User: The target is the bacterial ribonuclease VapC: MVLVDTSVWIRFLANRAPFARQLDELLGQGEVCGHDFVMGELLIGDKGGRKQLLADYALMRQAPVVSHREVVEFVRQRRLHGRGIGWIDTHLLASALVSHIKLWTADPRLGEVARDLGIDYE

The starting minibinder is: MNRAELEAELERLEDILSKLLQLLIINLVRDANGDSSKQEKEDAKEAIKEASKLIKFYVGDKKKVLEALGI

Folding the sequences together gives this model.
């Protein structure tokens, strides 16, 4: 199972190589794990064509959302602040860690953090 | 069937549902790219969607089912 962040989903939906092919293959294997915050970001960015995608996304296996207080402590303990990642990114890292799965992102800064934590997909 | 066996079966059903939904997402994107029959994909989407509602209903009640069995 792989937690796929919003940056990869957007590139897949825009049919951008290599993400389009790689995510298509991963979905075909049934190895994609969803996240409520990724769904929320895809919803916010919907310009009118994502209704069916979001409906299907919501029904597939989801990584658990880690509580706000636990993520705050995680950020402090692992010194994740000041590294150019967003708050939602810290939730995805925490959810991947507690689920024992990899995080796939197209954002180089989040990718570096995931690699330092040993949970980068590539 | 004991609690461990029931929990394993519910987990298996969740896994099947998630795989079916991922196939739906692939077909949705491939259809947007013009790669298959629209009617055939629409029929498959409806069948999987109805099946996923039933599976999610049973899986979502997993704790309730186990309690009813006295486990």
């Amino acid at each position: 199972m792989v937690l796929v962040d919003t940056s990869v989903w957007i590139r897949f939906l825009a049919n951008r190589a290599p993400f389009a092919r790689q995510l298509d293959e991963l979905l075909g294997q049934g190895e994609v794990c969803g996240h409520d915050f990724v769904m929320g970001e895809l919803l916010i960015g919907d310009k009118g064509g994502r209704k069916q995608l979001l409906a299907d996304y919501a029904l597939m296996r989801q990584a658990p959302v880690v509580s706000h207080r636990e993520v705050v402590e995680f950020v402090r303990q692992r010194r994740l602040h000041g590294r150019g990642i967003g708050w939602i990114d810290t939730h995805l890292l925490a959810s991947a860690l507690v689920s024992h799965i990899k995080l796939w992102t197209a954002d180089p800064r989040l990718g570096e953090v995931a690699r330092d934590l040993g949970i980068d997909y590539e | 069937m004991n609690r461990a066996e029931l929990e394993a079966e519910l987990e298996r059903l969740e896994d099947i549902l998630s795989k079916l939904l991922q196939l739906l997402i692939i077909n949705l994107v491939r259809d947007a790219n013009g790669d298959s029959s629209k009617q055939e994909k629409e029929d498959a989407k409806e069948a999987i969607k109805e099946a996923s509602k039933l599976i999610k209903f049973y899986v979502g009640d997993k704790k309730k089912v186990l309690e009813a069995l006295g486990i």

Where do they meet?

Reply: The binder's first helix lies across a hydrophobic patch that includes target W9, F12, L27, L53 and M60, bordered by the charged D24, D56 and R61. Every structure and outcome here is a computed prediction, not a laboratory measurement. Each design is compared with its parent, the best design so far.

User: Binder E14 only grazes target R61. Might the E14L design be expected to bind more poorly?

Reply: Yes, poorer binding is expected, and no reliable pose emerges. The glutamate may offer a useful charge near target R61 despite the scant contact.

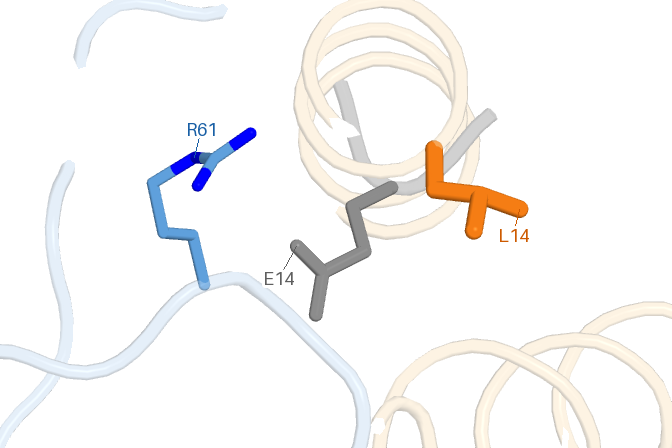
E14L overlaid on the parent's pose near target R61, with the old side chain gray, the new one orange and the target blue. These views use one predicted model apiece and draw its polar contacts as dashes; the text counts only contacts that most of the models share.

User: Binder L21 rests against target D56, L59 and M60. How does binding shift, if at all, with L21Y?

Reply: Predicted binding shifts upward, and this becomes the parent. The tyrosine keeps target D56 and L59 but loses M60. Its broad ring and polar tip may suit this partly charged surface better.

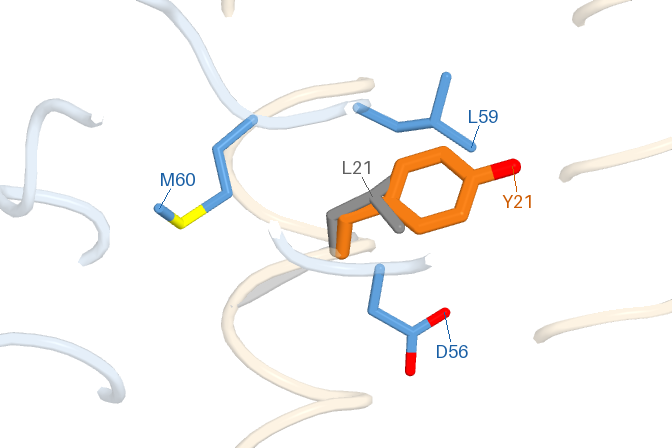
L21Y beside target D56, L59 and M60.

User: Binder Y21 meets target D56 and L59, while binder Q22 nestles among target L27, G30, V32 and M60 and hydrogen-bonds to the E31 and V32 backbone. Are Y21R and Q22A together likely to reinforce the interaction?

Reply: No, it is predicted to be severely undermined, with no dependable pose. Alanine cannot make those hydrogen bonds, and the ring is gone too, so either loss could be responsible.

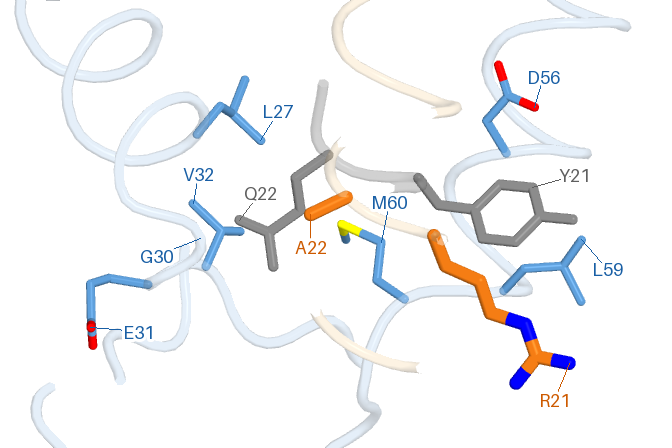
Y21R and Q22A on the parent's pose, with target E31, V32, D56 and L59.

User: N33, in the binder's loop, leans on target N15. After N33S, does the binder bind more or less avidly?

Reply: Far less avidly, the prediction suggests, and its placement becomes uncertain. Serine may be too short to reach the target, or may support the loop's shape less well.

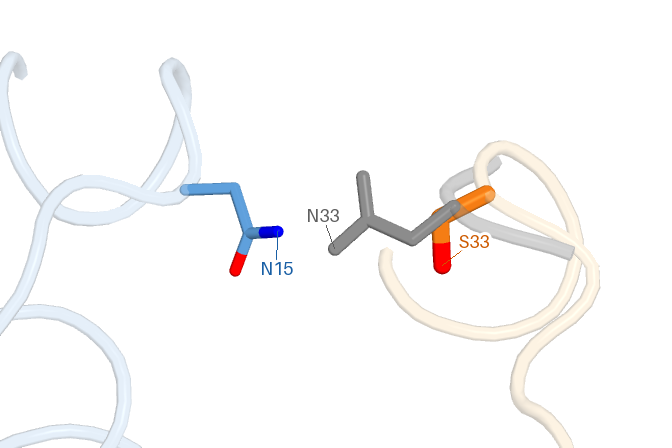
N33S beside target N15.

User: Binder D15 has only glancing contact with target R61. Would D15R make the binder better?

Reply: Probably not; predicted binding looks about the same, so the parent stays. Arginine also just brushes target R61, suggesting that charge matters little at this position.

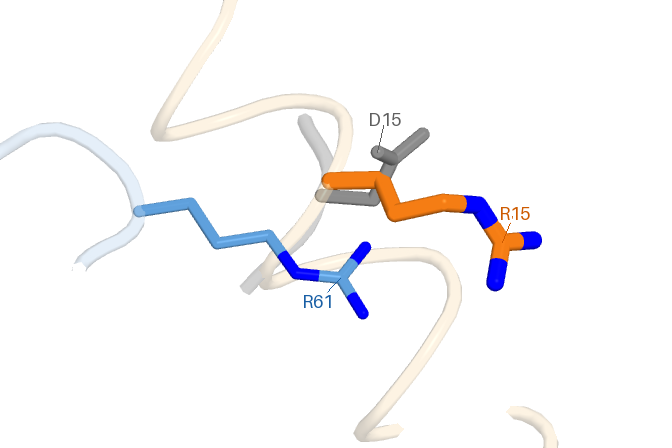
D15R near target R61.

User: Binder Q22 bonds to the target backbone at E31 and V32, and binder L24 touches target D56. Does Q22R with L24F weaken the interaction?

Reply: Yes, the modelled interaction weakens sharply, leaving no convincing pose. Arginine may not fit the glutamine's niche, though its effect cannot be separated from the phenylalanine's.

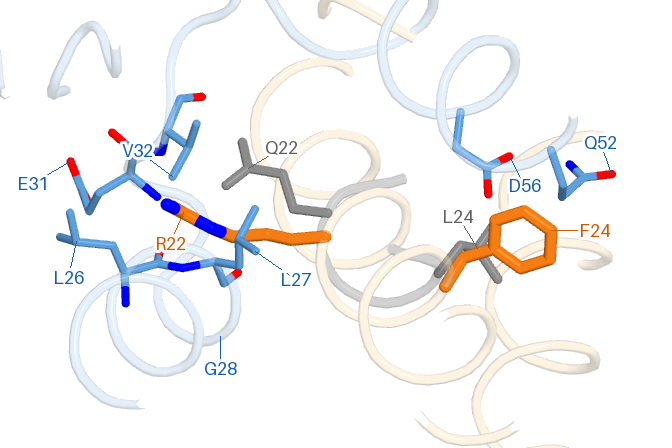
Q22R and L24F on the parent's pose, with target L27, E31, V32, Q52 and D56.

User: Binder D15 skims target R61, and binder L28 sits against target Q52 and L53. Might D15E with L28M be expected to bind more poorly?

Reply: No; it is expected to bind far better, and both mutations enter the parent. Binder E15 still hardly reaches target R61, binder M28 meets target Q52 and D56, and binder D35 gains a hydrogen bond to target N15. Flexible methionine may settle better here, but this pair alone cannot assign the credit.

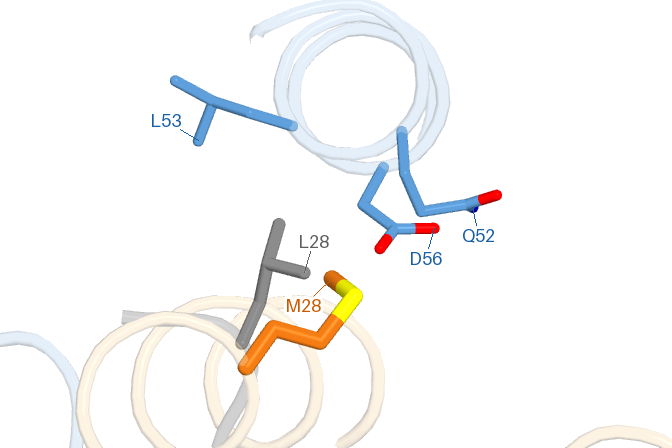
L28M with target Q52, L53 and D56.

User: In this parent, binder N33 only brushes target N15. How does binding shift with N33S now?

Reply: It shifts steeply downward in the prediction, again without a trustworthy pose. So faint a contact does not explain the loss, which points toward a role in shaping the loop.

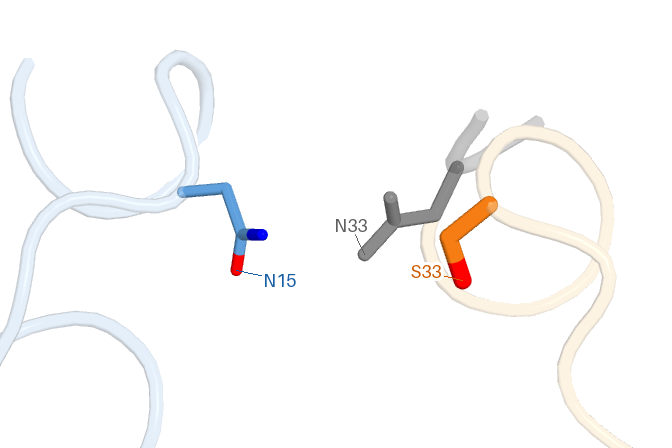
N33S near target N15.

User: Binder S18 lies against target M60 and R61 and hydrogen-bonds to the R61 backbone, while binder Y21 covers target D56 and L59. Is S18I with Y21F likely to reinforce the interaction?

Reply: No, it is predicted to be badly undermined, and the binder cannot be placed reliably. Each mutation removes a hydroxyl. Losing the serine's hydrogen bond is a plausible cause, but neither change is isolated.

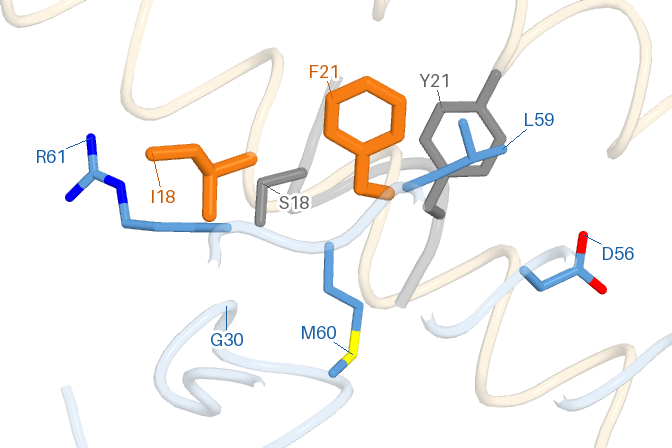
S18I and Y21F with target D56, L59, M60 and R61.

User: Binder M28 contacts target Q52 and D56. After M28L, is binding more or less avid?

Reply: Much less avid, as modelled. Leucine returns to target Q52 and L53, and binder N33 rests on target N15 again. Since binder E15 remains, the methionine appears essential to the earlier gain, perhaps because its longer, unbranched chain reaches toward target D56.

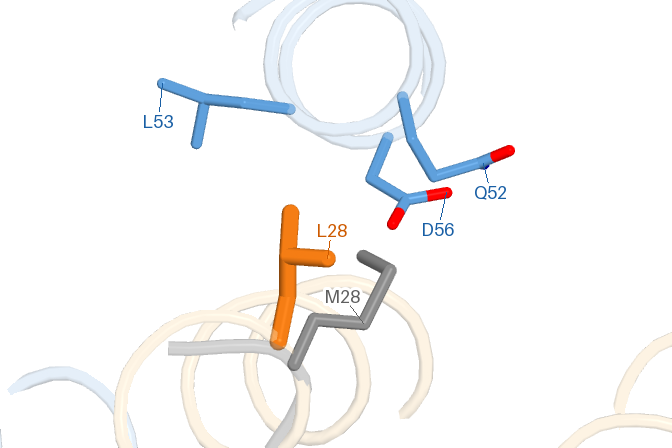
M28L with target Q52, L53 and D56.

User: Binder I26 sits against target F12, D24 and L27. Would I26Y make the binder better?

Reply: Probably not; the prediction looks far worse. Tyrosine retains target D24 and L27 but loses F12. Its long ring may fit this spot less snugly than compact isoleucine.

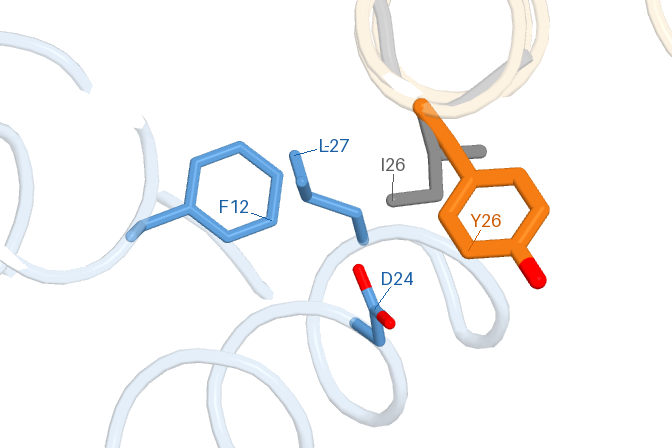
I26Y among target F12, D24 and L27.

User: Binder S18 hydrogen-bonds to the backbone of target R61. Does S18D weaken the interaction?

Reply: Yes, the computed interaction is much weaker, with no secure pose. Although an arginine is nearby, aspartate probably cannot replace the hydroxyl as a hydrogen-bond donor, and burying its charge would be costly.

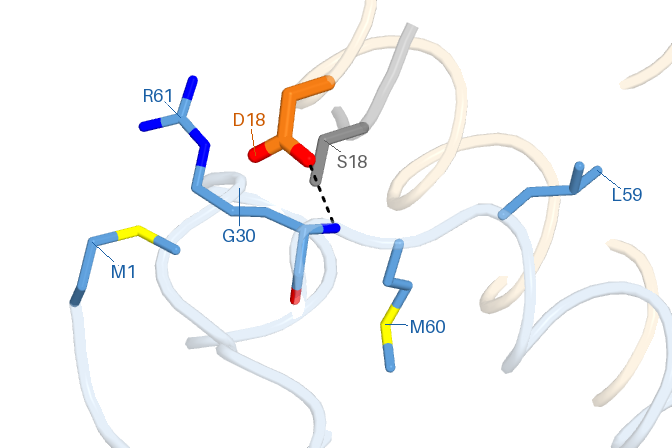
S18D with target G30, L59, M60 and R61.

User: That serine also tucks against target M60 and R61. Might S18F be expected to bind more poorly?

Reply: Yes, far poorer binding is expected, and the pose is unresolved. Phenylalanine gives up the hydrogen bond and probably crowds a space suited to a small side chain.

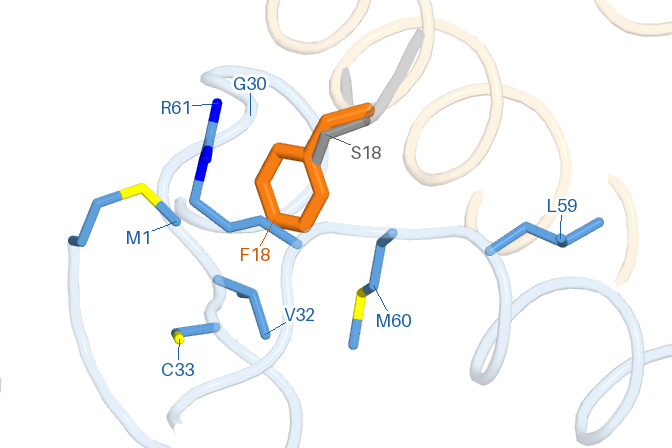
S18F on the parent's pose, with target G30, V32, M60 and R61.

User: Binder Q22 reaches the backbone of target E31 and V32. How does binding shift with Q22V alone?

Reply: Predicted binding falls a long way, with no clear placement. Valine is short and has no amide, so it presumably forfeits both reach and hydrogen bonding. The paired mutations at this position are also consistent with a need for glutamine.

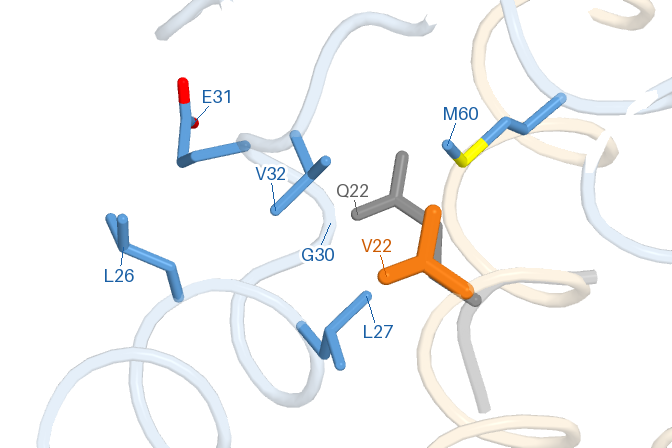
Q22V on the parent's pose, with target L27, G30, E31, V32 and M60.

User: Binder Y21 lies over target D56 and L59. Is Y21N likely to reinforce the interaction?

Reply: No, it is predicted to be greatly undermined, and no firm pose appears. Small, polar asparagine probably lacks the packing surface that leucine offers and tyrosine extends.

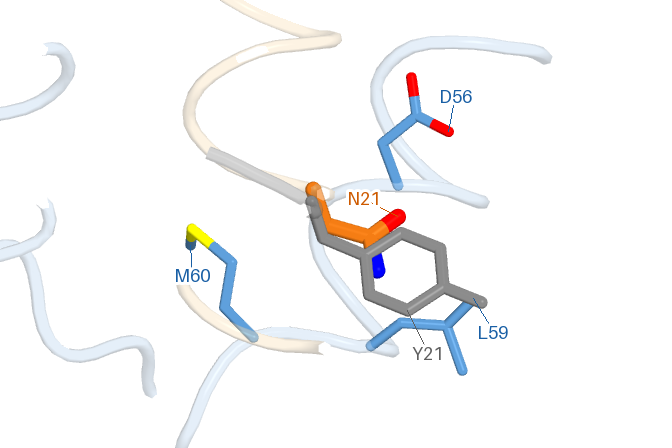
Y21N with target D56, L59 and M60.

User: Binder L24 rests on target D56. After L24R, does the binder bind more or less avidly?

Reply: More avidly, according to the prediction, and the mutation is kept. Binder R24 forms a salt bridge with target D56, and binder I25 gains contact with target Y57. Pairing that carboxylate with a positive charge in place of a hydrocarbon likely explains the gain.

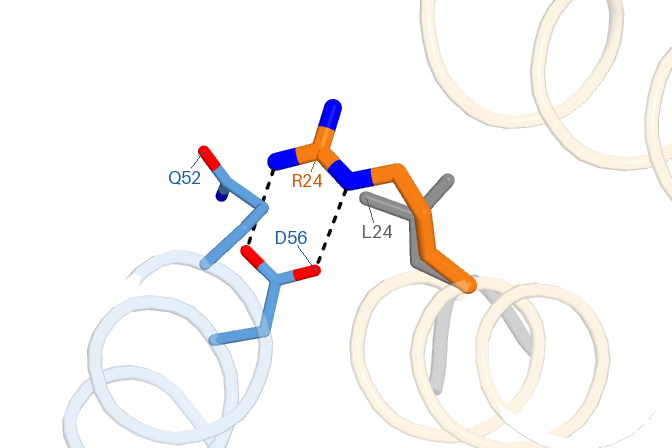
L24R beside target Q52 and D56.

User: Which design is best overall?

Reply: The one carrying D15E, L21Y, L24R and L28M, which has a confidently modelled interface and is predicted to bind far better than the start: MNRAELEAELERLEEILSKLYQLRIINMVRDANGDSSKQEKEDAKEAIKEASKLIKFYVGDKKKVLEALGI

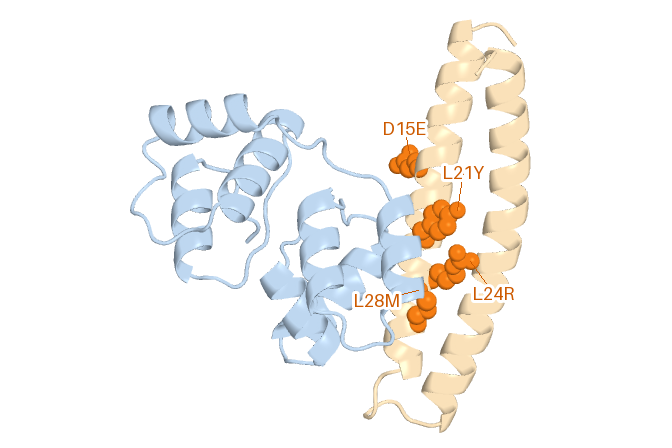
The final complex, with the target pale blue, the binder pale orange and side chains that differ from the start as orange spheres.

User: What does this target want from a binder?

Reply: The predictions favor a helix that combines precise backbone hydrogen bonds with hydrophobic packing. A small serine at binder position 18 bonds to target R61, and a glutamine at 22 reaches target E31 and V32. Binder I25, I26 and V29 cover the hydrophobic patch, though only I26 is varied here.

Around target D56, they favor a binder with tyrosine at 21, positively charged arginine at 24 and flexible methionine at 28. At the edges, binder E11 and R30 form salt bridges with target R61 and D24 respectively, and binder D35 hydrogen-bonds to target N15. Binder position 15 appears to tolerate either charge.

The predictions argue against bulk or negative charge at binder position 18, replacing Q22, a small polar residue at 21, tyrosine at 26 and leucine at 28. They also favor keeping binder E14 and N33, which seem to matter more than their light contacts suggest.